The target is a peptidyl-prolyl cis-trans isomerase: MSNELQVVDIQPGNGKEVVKGALITTQYNGFLEDGTKFDSSYDRGRPFQCVIGTGRVIKGWDQGLMGMKVGGKRKLFVPAHLAYGDRQIGAHIKPNSNLIFEIELLEVLTRDD

The starting binder is an antibody Fv: VH: QVQLVQSGAEVKKPGASVKVSCKASGYTFTDYDIHWVRQAPGQGLEWMGYIDPAYGYTNYHQNFKDRVTMTRDTSISTAYMELSRLRSDDTAVYYCARRGAPLQPEDDDIPWGQGTTVTVSS VL: DIVMSQSPSSLSASVGDRVTITCKSSQSIYDSNYDKNFLAWYQQKPGKSPKLLIYWASTRASGVPDRFSGSGSGTDFTLTISSLQPEDFATYYCQQDYSGYTFGQGTKLEIK

In silico complex, binder last:
Amino acid sequence: MSNELQVVDIQPGNGKEVVKGALITTQYNGFLEDGTKFDSSYDRGRPFQCVIGTGRVIKGWDQGLMGMKVGGKRKLFVPAHLAYGDRQIGAHIKPNSNLIFEIELLEVLTRDD
Amino acid sequence: QVQLVQSGAEVKKPGASVKVSCKASGYTFTDYDIHWVRQAPGQGLEWMGYIDPAYGYTNYHQNFKDRVTMTRDTSISTAYMELSRLRSDDTAVYYCARRGAPLQPEDDDIPWGQGTTVTVSS
Amino acid sequence: DIVMSQSPSSLSASVGDRVTITCKSSQSIYDSNYDKNFLAWYQQKPGKSPKLLIYWASTRASGVPDRFSGSGSGTDFTLTISSLQPEDFATYYCQQDYSGYTFGQGTKLEIK
Repeated sequence: MSNELQVVDIQPGNGKEVVKGALITTQYNGFLEDGTKFDSSYDRGRPFQCVIGTGRVIKGWDQGLMGMKVGGKRKLFVPAHLAYGDRQIGAHIKPNSNLIFEIELLEVLTRDD
Repeated sequence: QVQLVQSGAEVKKPGASVKVSCKASGYTFTDYDIHWVRQAPGQGLEWMGYIDPAYGYTNYHQNFKDRVTMTRDTSISTAYMELSRLRSDDTAVYYCARRGAPLQPEDDDIPWGQGTTVTVSS
Repeated sequence: DIVMSQSPSSLSASVGDRVTITCKSSQSIYDSNYDKNFLAWYQQKPGKSPKLLIYWASTRASGVPDRFSGSGSGTDFTLTISSLQPEDFATYYCQQDYSGYTFGQGTKLEIK
């Protein structure tokens, strides 16, 4: 399988674009390659907000969400070295796990906002 | 202000169980993991495990996995640690602590509860 | 488990002294993907819960005075207090969170 980040736009957005340092609001589902869901903002009951492009989230997000526009939906295939590498995270994410994310971008806020 | 407030001291006999509570406030309870750490008198810190409150998923240290149960009630932002088949060497202060969840695993601040003393004696 | 070994087990020092405490892990806790060492230092005063001082081996937590610093990489780490103050007497713990969450056995720092 690929050892590179794969980014697939499911639906292009038409709103404000993600840039480095923006505060973004997303909905997401996270899966292992075998289809096991390990996390979901929908299951948690509220959108996920983070600063993007500054190392506050896994590298696959910092790289894979750049340029995405509000209203967009994107699928990421995140190889382990852009996720958690050799670490075990929680009960589900074993060492060297590749991750799959389905992400909807709801909002982008920048300094000018 | 982030706060973790634990239940009061407990005195138990060997063979009993204890359930310690940890009530969270000042943040969204389901966004972070809750870890449990204990400290026997005069001893160091011993990590016991954690719970992801959003899903109820747990990860226990092997020394406790057959005696500990970690649960939560998201409607009152409260985590629980239950230790069964207590022995005298389970006498310790039990702490809860908030730590980062998978998507943002970094911890630039770790709030701790005040500790709950559990004494196991005949 | 990754075993964390602290040295010394205890020490005595005077106000104003420079103090160093070491921590060794049984395997590397450096993650090359994030370029971070997953090593934290805590301070614990008697009857109180632990307080985070340092994370990622060298980054001070919020509100921690500049006299506390951390260094090291891979398996060998050091906590330094550059000018010891009366409020610094406590027990200090290292913890790895690379794989599991193992604590060192602690170092008791006594003033005077």

The site is a hydrophobic pocket with a charged rim. Heavy-chain L103, in CDR-H3, sits among target Y28, F48, W61 and F101. The other heavy-chain loops cover target D39 to R46 and reach G90 and H92, while the light chain meets the target around I58, K59, A83 and R87. Residues are numbered sequentially along each chain, not by an antibody scheme.

Nothing here is measured in a lab: the structures are predicted, and each effect is judged from the modelled interface.

## Round 1: heavy-chain Y55->Q

Heavy-chain Y55->Q, in CDR-H2, makes the Fv less likely to bind, by the model. The tyrosine lies against target D39 and D43, hydrogen bonding to D43 and the S40 backbone. The glutamine variant cannot be placed with confidence, so we can only infer that an amide lacks the ring's reach and flat surface. The starting Fv remains the working design.

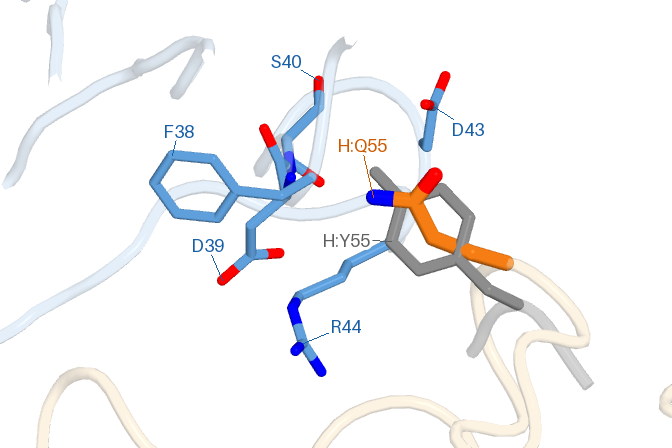
Heavy-chain Y55->Q near target D39, S40 and D43, with the old side chain gray, the new one orange and target residues blue. In every panel, a dashed line is a polar contact in that particular model; some don't hold up in repeat predictions, and the text doesn't count them.

## Round 2: light-chain Y34->E

With light-chain Y34->E in CDR-L1, the model finds binding less likely, and the mutation is dropped. The tyrosine touches target I58, K59 and A83 and hydrogen bonds to the A83 backbone. Glutamate could in principle pair with that lysine, but no reliable arrangement emerges. A charge is probably a poor exchange for a ring on this partly nonpolar patch.

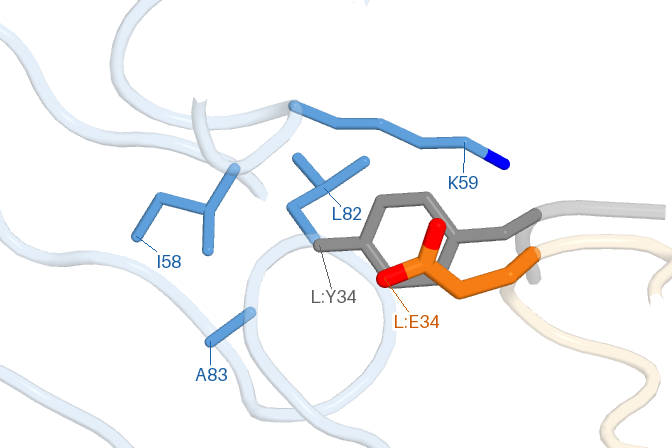
Light-chain Y34->E with target I58, K59, L82 and A83.

## Round 3: light-chain F38->D

Light-chain F38->D, further along CDR-L1, lowers the predicted chance of binding. The phenylalanine rests against target R87, and aromatic faces generally make good partners for arginine. Aspartate offers the opposite charge but much less surface, which may be the trouble, though the new complex is too uncertain to tell. Phenylalanine stays.

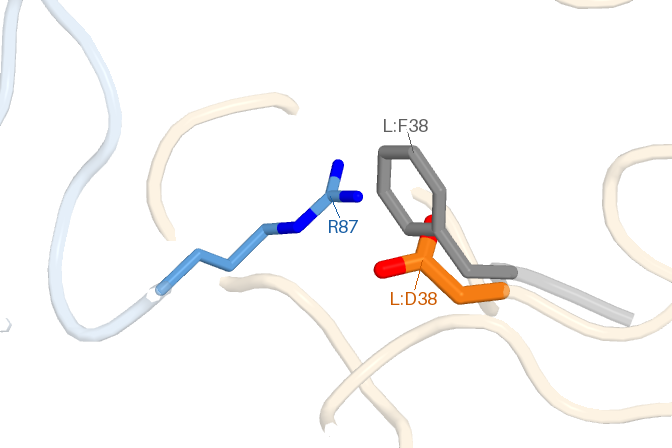
Light-chain F38->D beside target R87.

## Round 4: heavy-chain L103->Y

The heavy-chain L103->Y variant is far less likely to bind, by the model, and is set aside. Leucine fits among the rings of target Y28, F48, W61 and F101, whereas tyrosine leaves the docking unresolved. The likely reading is that a broad, rigid ring with a polar tip does not suit this pocket.

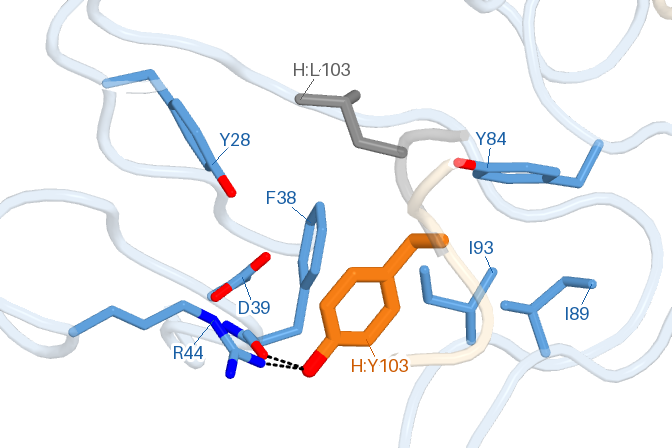
Heavy-chain L103->Y among target Y28, F38, Y84 and I89.

## Round 5: light-chain Y98->R

Light-chain Y98->R, in CDR-L3, makes binding more likely in the model and enters the working design. Tyrosine leans on target R87 and bonds to it through the backbone. Arginine keeps that hydrogen bond and adds a salt bridge to target D86. The new pairing apparently outweighs both the nearby positive charge of R87 and the loss of a backbone hydrogen bond from heavy-chain P102 to target Y84.

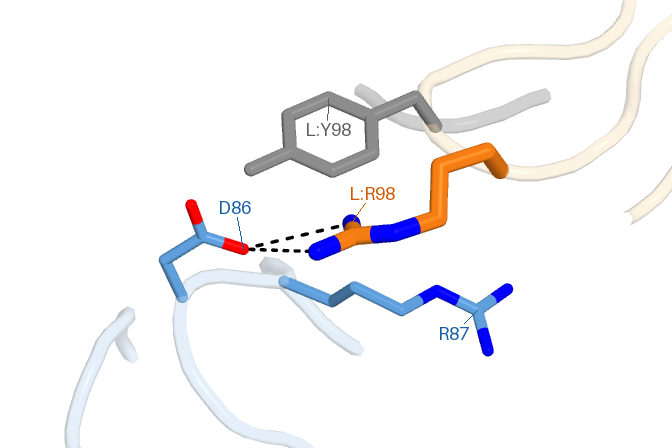
Light-chain Y98->R with target D86 and R87.

## Round 6: heavy-chain Q104->L

The model rates heavy-chain Q104->L, in CDR-H3, as less likely to bind than the working design, so glutamine is retained. Glutamine spans target F48 and V57, while leucine reaches only F48, perhaps because it branches earlier. Elsewhere, heavy-chain Y55 gains contact with target R44, but light-chain N33 loses its hydrogen bond to the target H81 backbone.

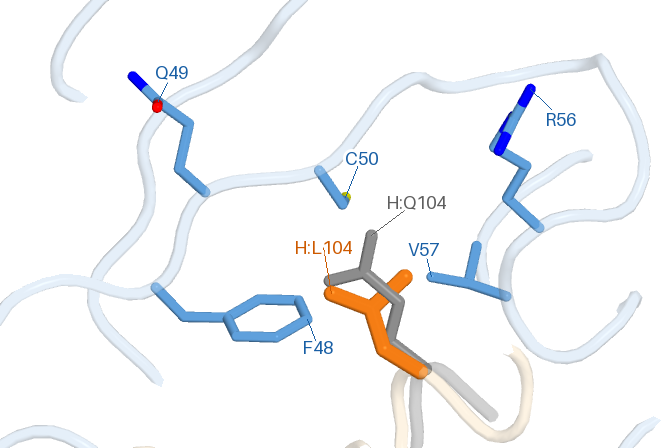
Heavy-chain Q104->L near target F48, R56 and V57.

## Round 7: light-chain N33->W

After light-chain N33->W, in CDR-L1, the predicted likelihood of binding falls steeply. In the working design, asparagine nestles against target A83 and Y84 and hydrogen bonds to the backbone at H81 and A83. The tryptophan variant has no dependable placement; presumably the indole is too bulky to approach the backbone that way. The mutation is not kept.

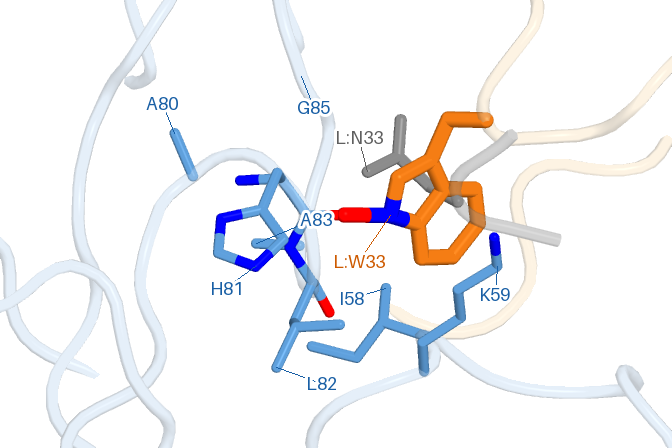
Light-chain N33->W beside target A80, H81, A83 and G85.

## Round 8: light-chain Y34->F

Light-chain Y34->F gives an Fv that is more likely to bind, by the model, and it is carried forward. By this stage the tyrosine lies on target V57 and I58, without its original hydrogen bond. Phenylalanine holds those contacts and adds target Y84, suggesting that the ring settles better without a hydroxyl. Heavy-chain P102 also recovers its bond to target Y84, while heavy-chain E106 loses its packing against target R56.

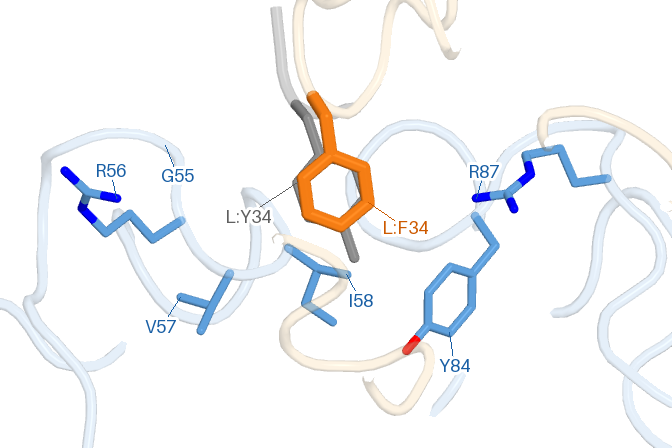
Light-chain Y34->F with target V57, I58 and Y84.

## Round 9: light-chain F34->D

At the same position, light-chain F34->D leaves the Fv much less likely to bind in the model. The ring's contacts with target V57, I58 and Y84 give way to a glancing touch on K59. Hydrogen bonds rearrange in both chains, and light-chain D31 ends up near the like-charged target D86. Together with the glutamate result, this points to a patch that prefers a nonpolar ring to an acid. Phenylalanine remains.

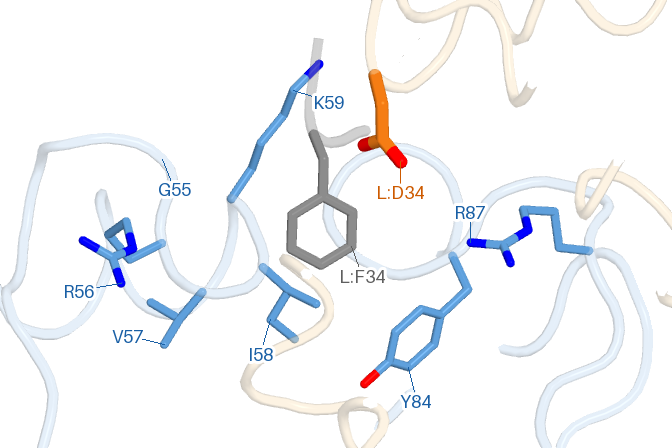
Light-chain F34->D near target V57, I58, K59 and Y84.

## Round 10: heavy-chain P102->L

Heavy-chain P102->L, in CDR-H3, reduces the modelled chance of binding and is discarded. Leucine keeps proline's contacts with target Y84 and I89 and extends to target F38 and I93. However, heavy-chain L103 trades target I58 for F101 and loses its backbone bond to Y84, and heavy-chain Y50 loses its bond to target G90. Proline's restraint on the loop may be worth more than the extra surface.

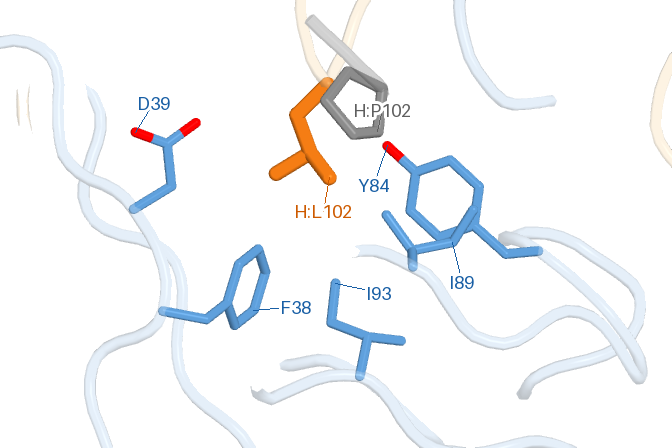
Heavy-chain P102->L among target F38, Y84, I89 and I93.

## Round 11: light-chain N33->Y

By the model, light-chain N33->Y makes binding far less likely. Asparagine sits close against target A83 and Y84, and with tyrosine the model settles on no convincing complex. As with tryptophan, a large aromatic seems to need more room than this spot offers. The working design keeps asparagine.

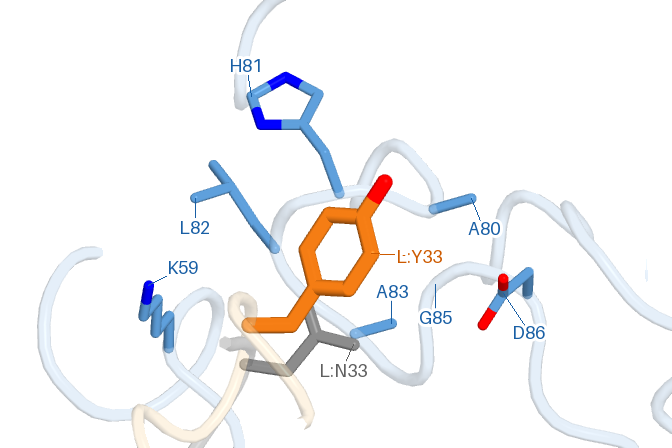
Light-chain N33->Y beside target A80, H81, A83 and G85.

## Round 12: heavy-chain Q104->I

With heavy-chain Q104->I, the Fv is predicted to be less likely to bind, and glutamine again stays. Like leucine, isoleucine holds target F48 but lets go of V57. Its neighbours suffer too: heavy-chain P102 loses packing with target Y84, and heavy-chain L103 loses target I58 and its bond to Y84. Branching near the backbone may disturb the loop.

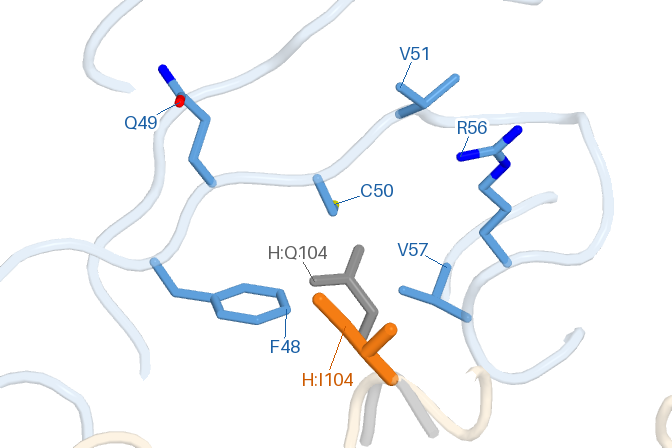
Heavy-chain Q104->I near target F48, R56 and V57.

## Round 13: heavy-chain D52->A

Heavy-chain D52->A, in CDR-H2, sharply cuts the modelled likelihood of binding and is rejected. Aspartate forms a salt bridge with target R44, whereas alanine makes no consistent contact. Heavy-chain Y55 gains packing with target S40 and light-chain F34 loses target Y84, but the missing charge pair is the simplest explanation.

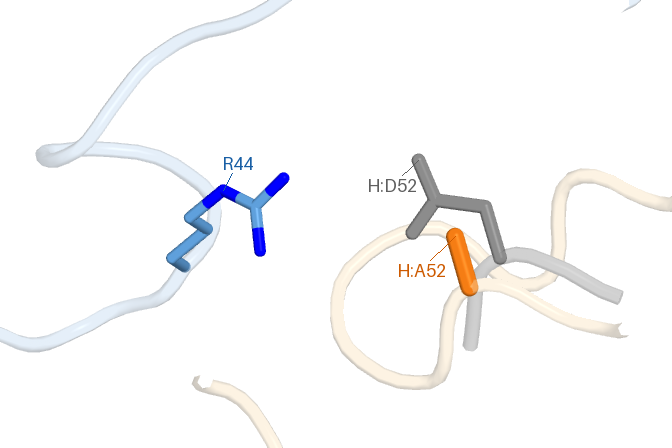
Heavy-chain D52->A with target R44.

## Round 14: heavy-chain D31->G

Heavy-chain D31->G, in CDR-H1, makes the Fv far more likely to bind, by the model, and joins the working design. The aspartate's salt bridge to target R46 is replaced by a hydrogen bond from the glycine backbone. Heavy-chain T30, Y57 and L103 gain contact with target R44, A91 and F101, respectively. Against that, heavy-chain T28 loses its hydrogen bond to target R46, and heavy-chain E106 its salt bridge to target R56. Glycine may let the heavy chain seat more closely, though the contacts alone do not explain so large a gain.

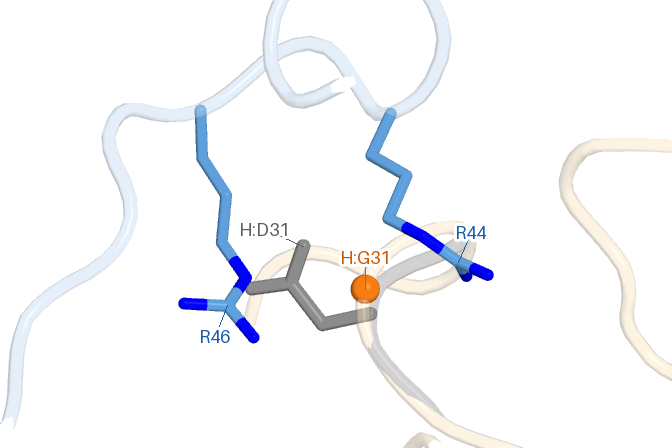
Heavy-chain D31->G with target R44 and R46.

## Round 15: heavy-chain L103->M

Heavy-chain L103->M is about as likely to bind as the working design, by the model, so leucine stays. Methionine meets the same target rings, Y28, F48, W61 and F101, without leucine's I58 contact or backbone bond to Y84. Heavy-chain Y57 meanwhile exchanges target H92 for G90. A flexible nonpolar chain seems able to adapt to the pocket where tyrosine cannot.

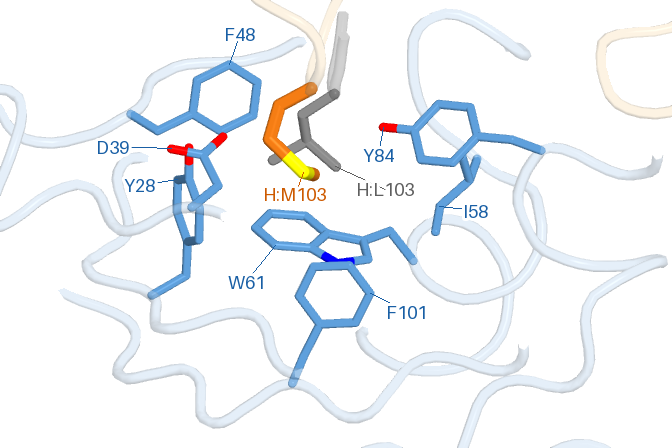
Heavy-chain L103->M among target Y28, F48, W61 and F101.

## The final design

The best of the series carries light-chain Y98->R, light-chain Y34->F and heavy-chain D31->G. By the model, it is far more likely to bind than the starting Fv, and its interface is predicted with confidence.

Its sequence is: VH: QVQLVQSGAEVKKPGASVKVSCKASGYTFTGYDIHWVRQAPGQGLEWMGYIDPAYGYTNYHQNFKDRVTMTRDTSISTAYMELSRLRSDDTAVYYCARRGAPLQPEDDDIPWGQGTTVTVSS VL: DIVMSQSPSSLSASVGDRVTITCKSSQSIYDSNFDKNFLAWYQQKPGKSPKLLIYWASTRASGVPDRFSGSGSGTDFTLTISSLQPEDFATYYCQQDRSGYTFGQGTKLEIK

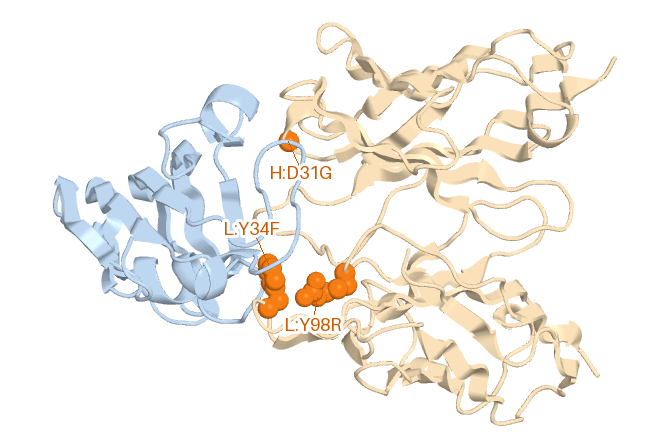
The final complex, with the target pale blue, the binder pale orange and side chains that differ from the start as orange spheres.

## What the target wants

In the pocket, the predictions favor leucine or methionine at heavy-chain 103 and strongly disfavor tyrosine. On either side they prefer heavy-chain P102 and Q104 to the branched hydrophobic residues tried, even when a replacement touches more of the target.

On the light chain, they favor phenylalanine at 34 against target V57, I58 and Y84, and another at 38 against target R87, with acids best avoided at both. Light-chain 33 does better as a compact asparagine that can bond to the target backbone than as a large aromatic, and light-chain 98 as an arginine facing target D86.

Along the remaining rim, they favor tyrosine at heavy-chain 55 and aspartate at heavy-chain 52, opposite target R44, but glycine at heavy-chain 31, opposite target R46. An arginine on this target therefore does not always call for an acid: at the positions tried, the predictions favor a salt bridge for R44, a backbone hydrogen bond for R46 and an aromatic ring for R87.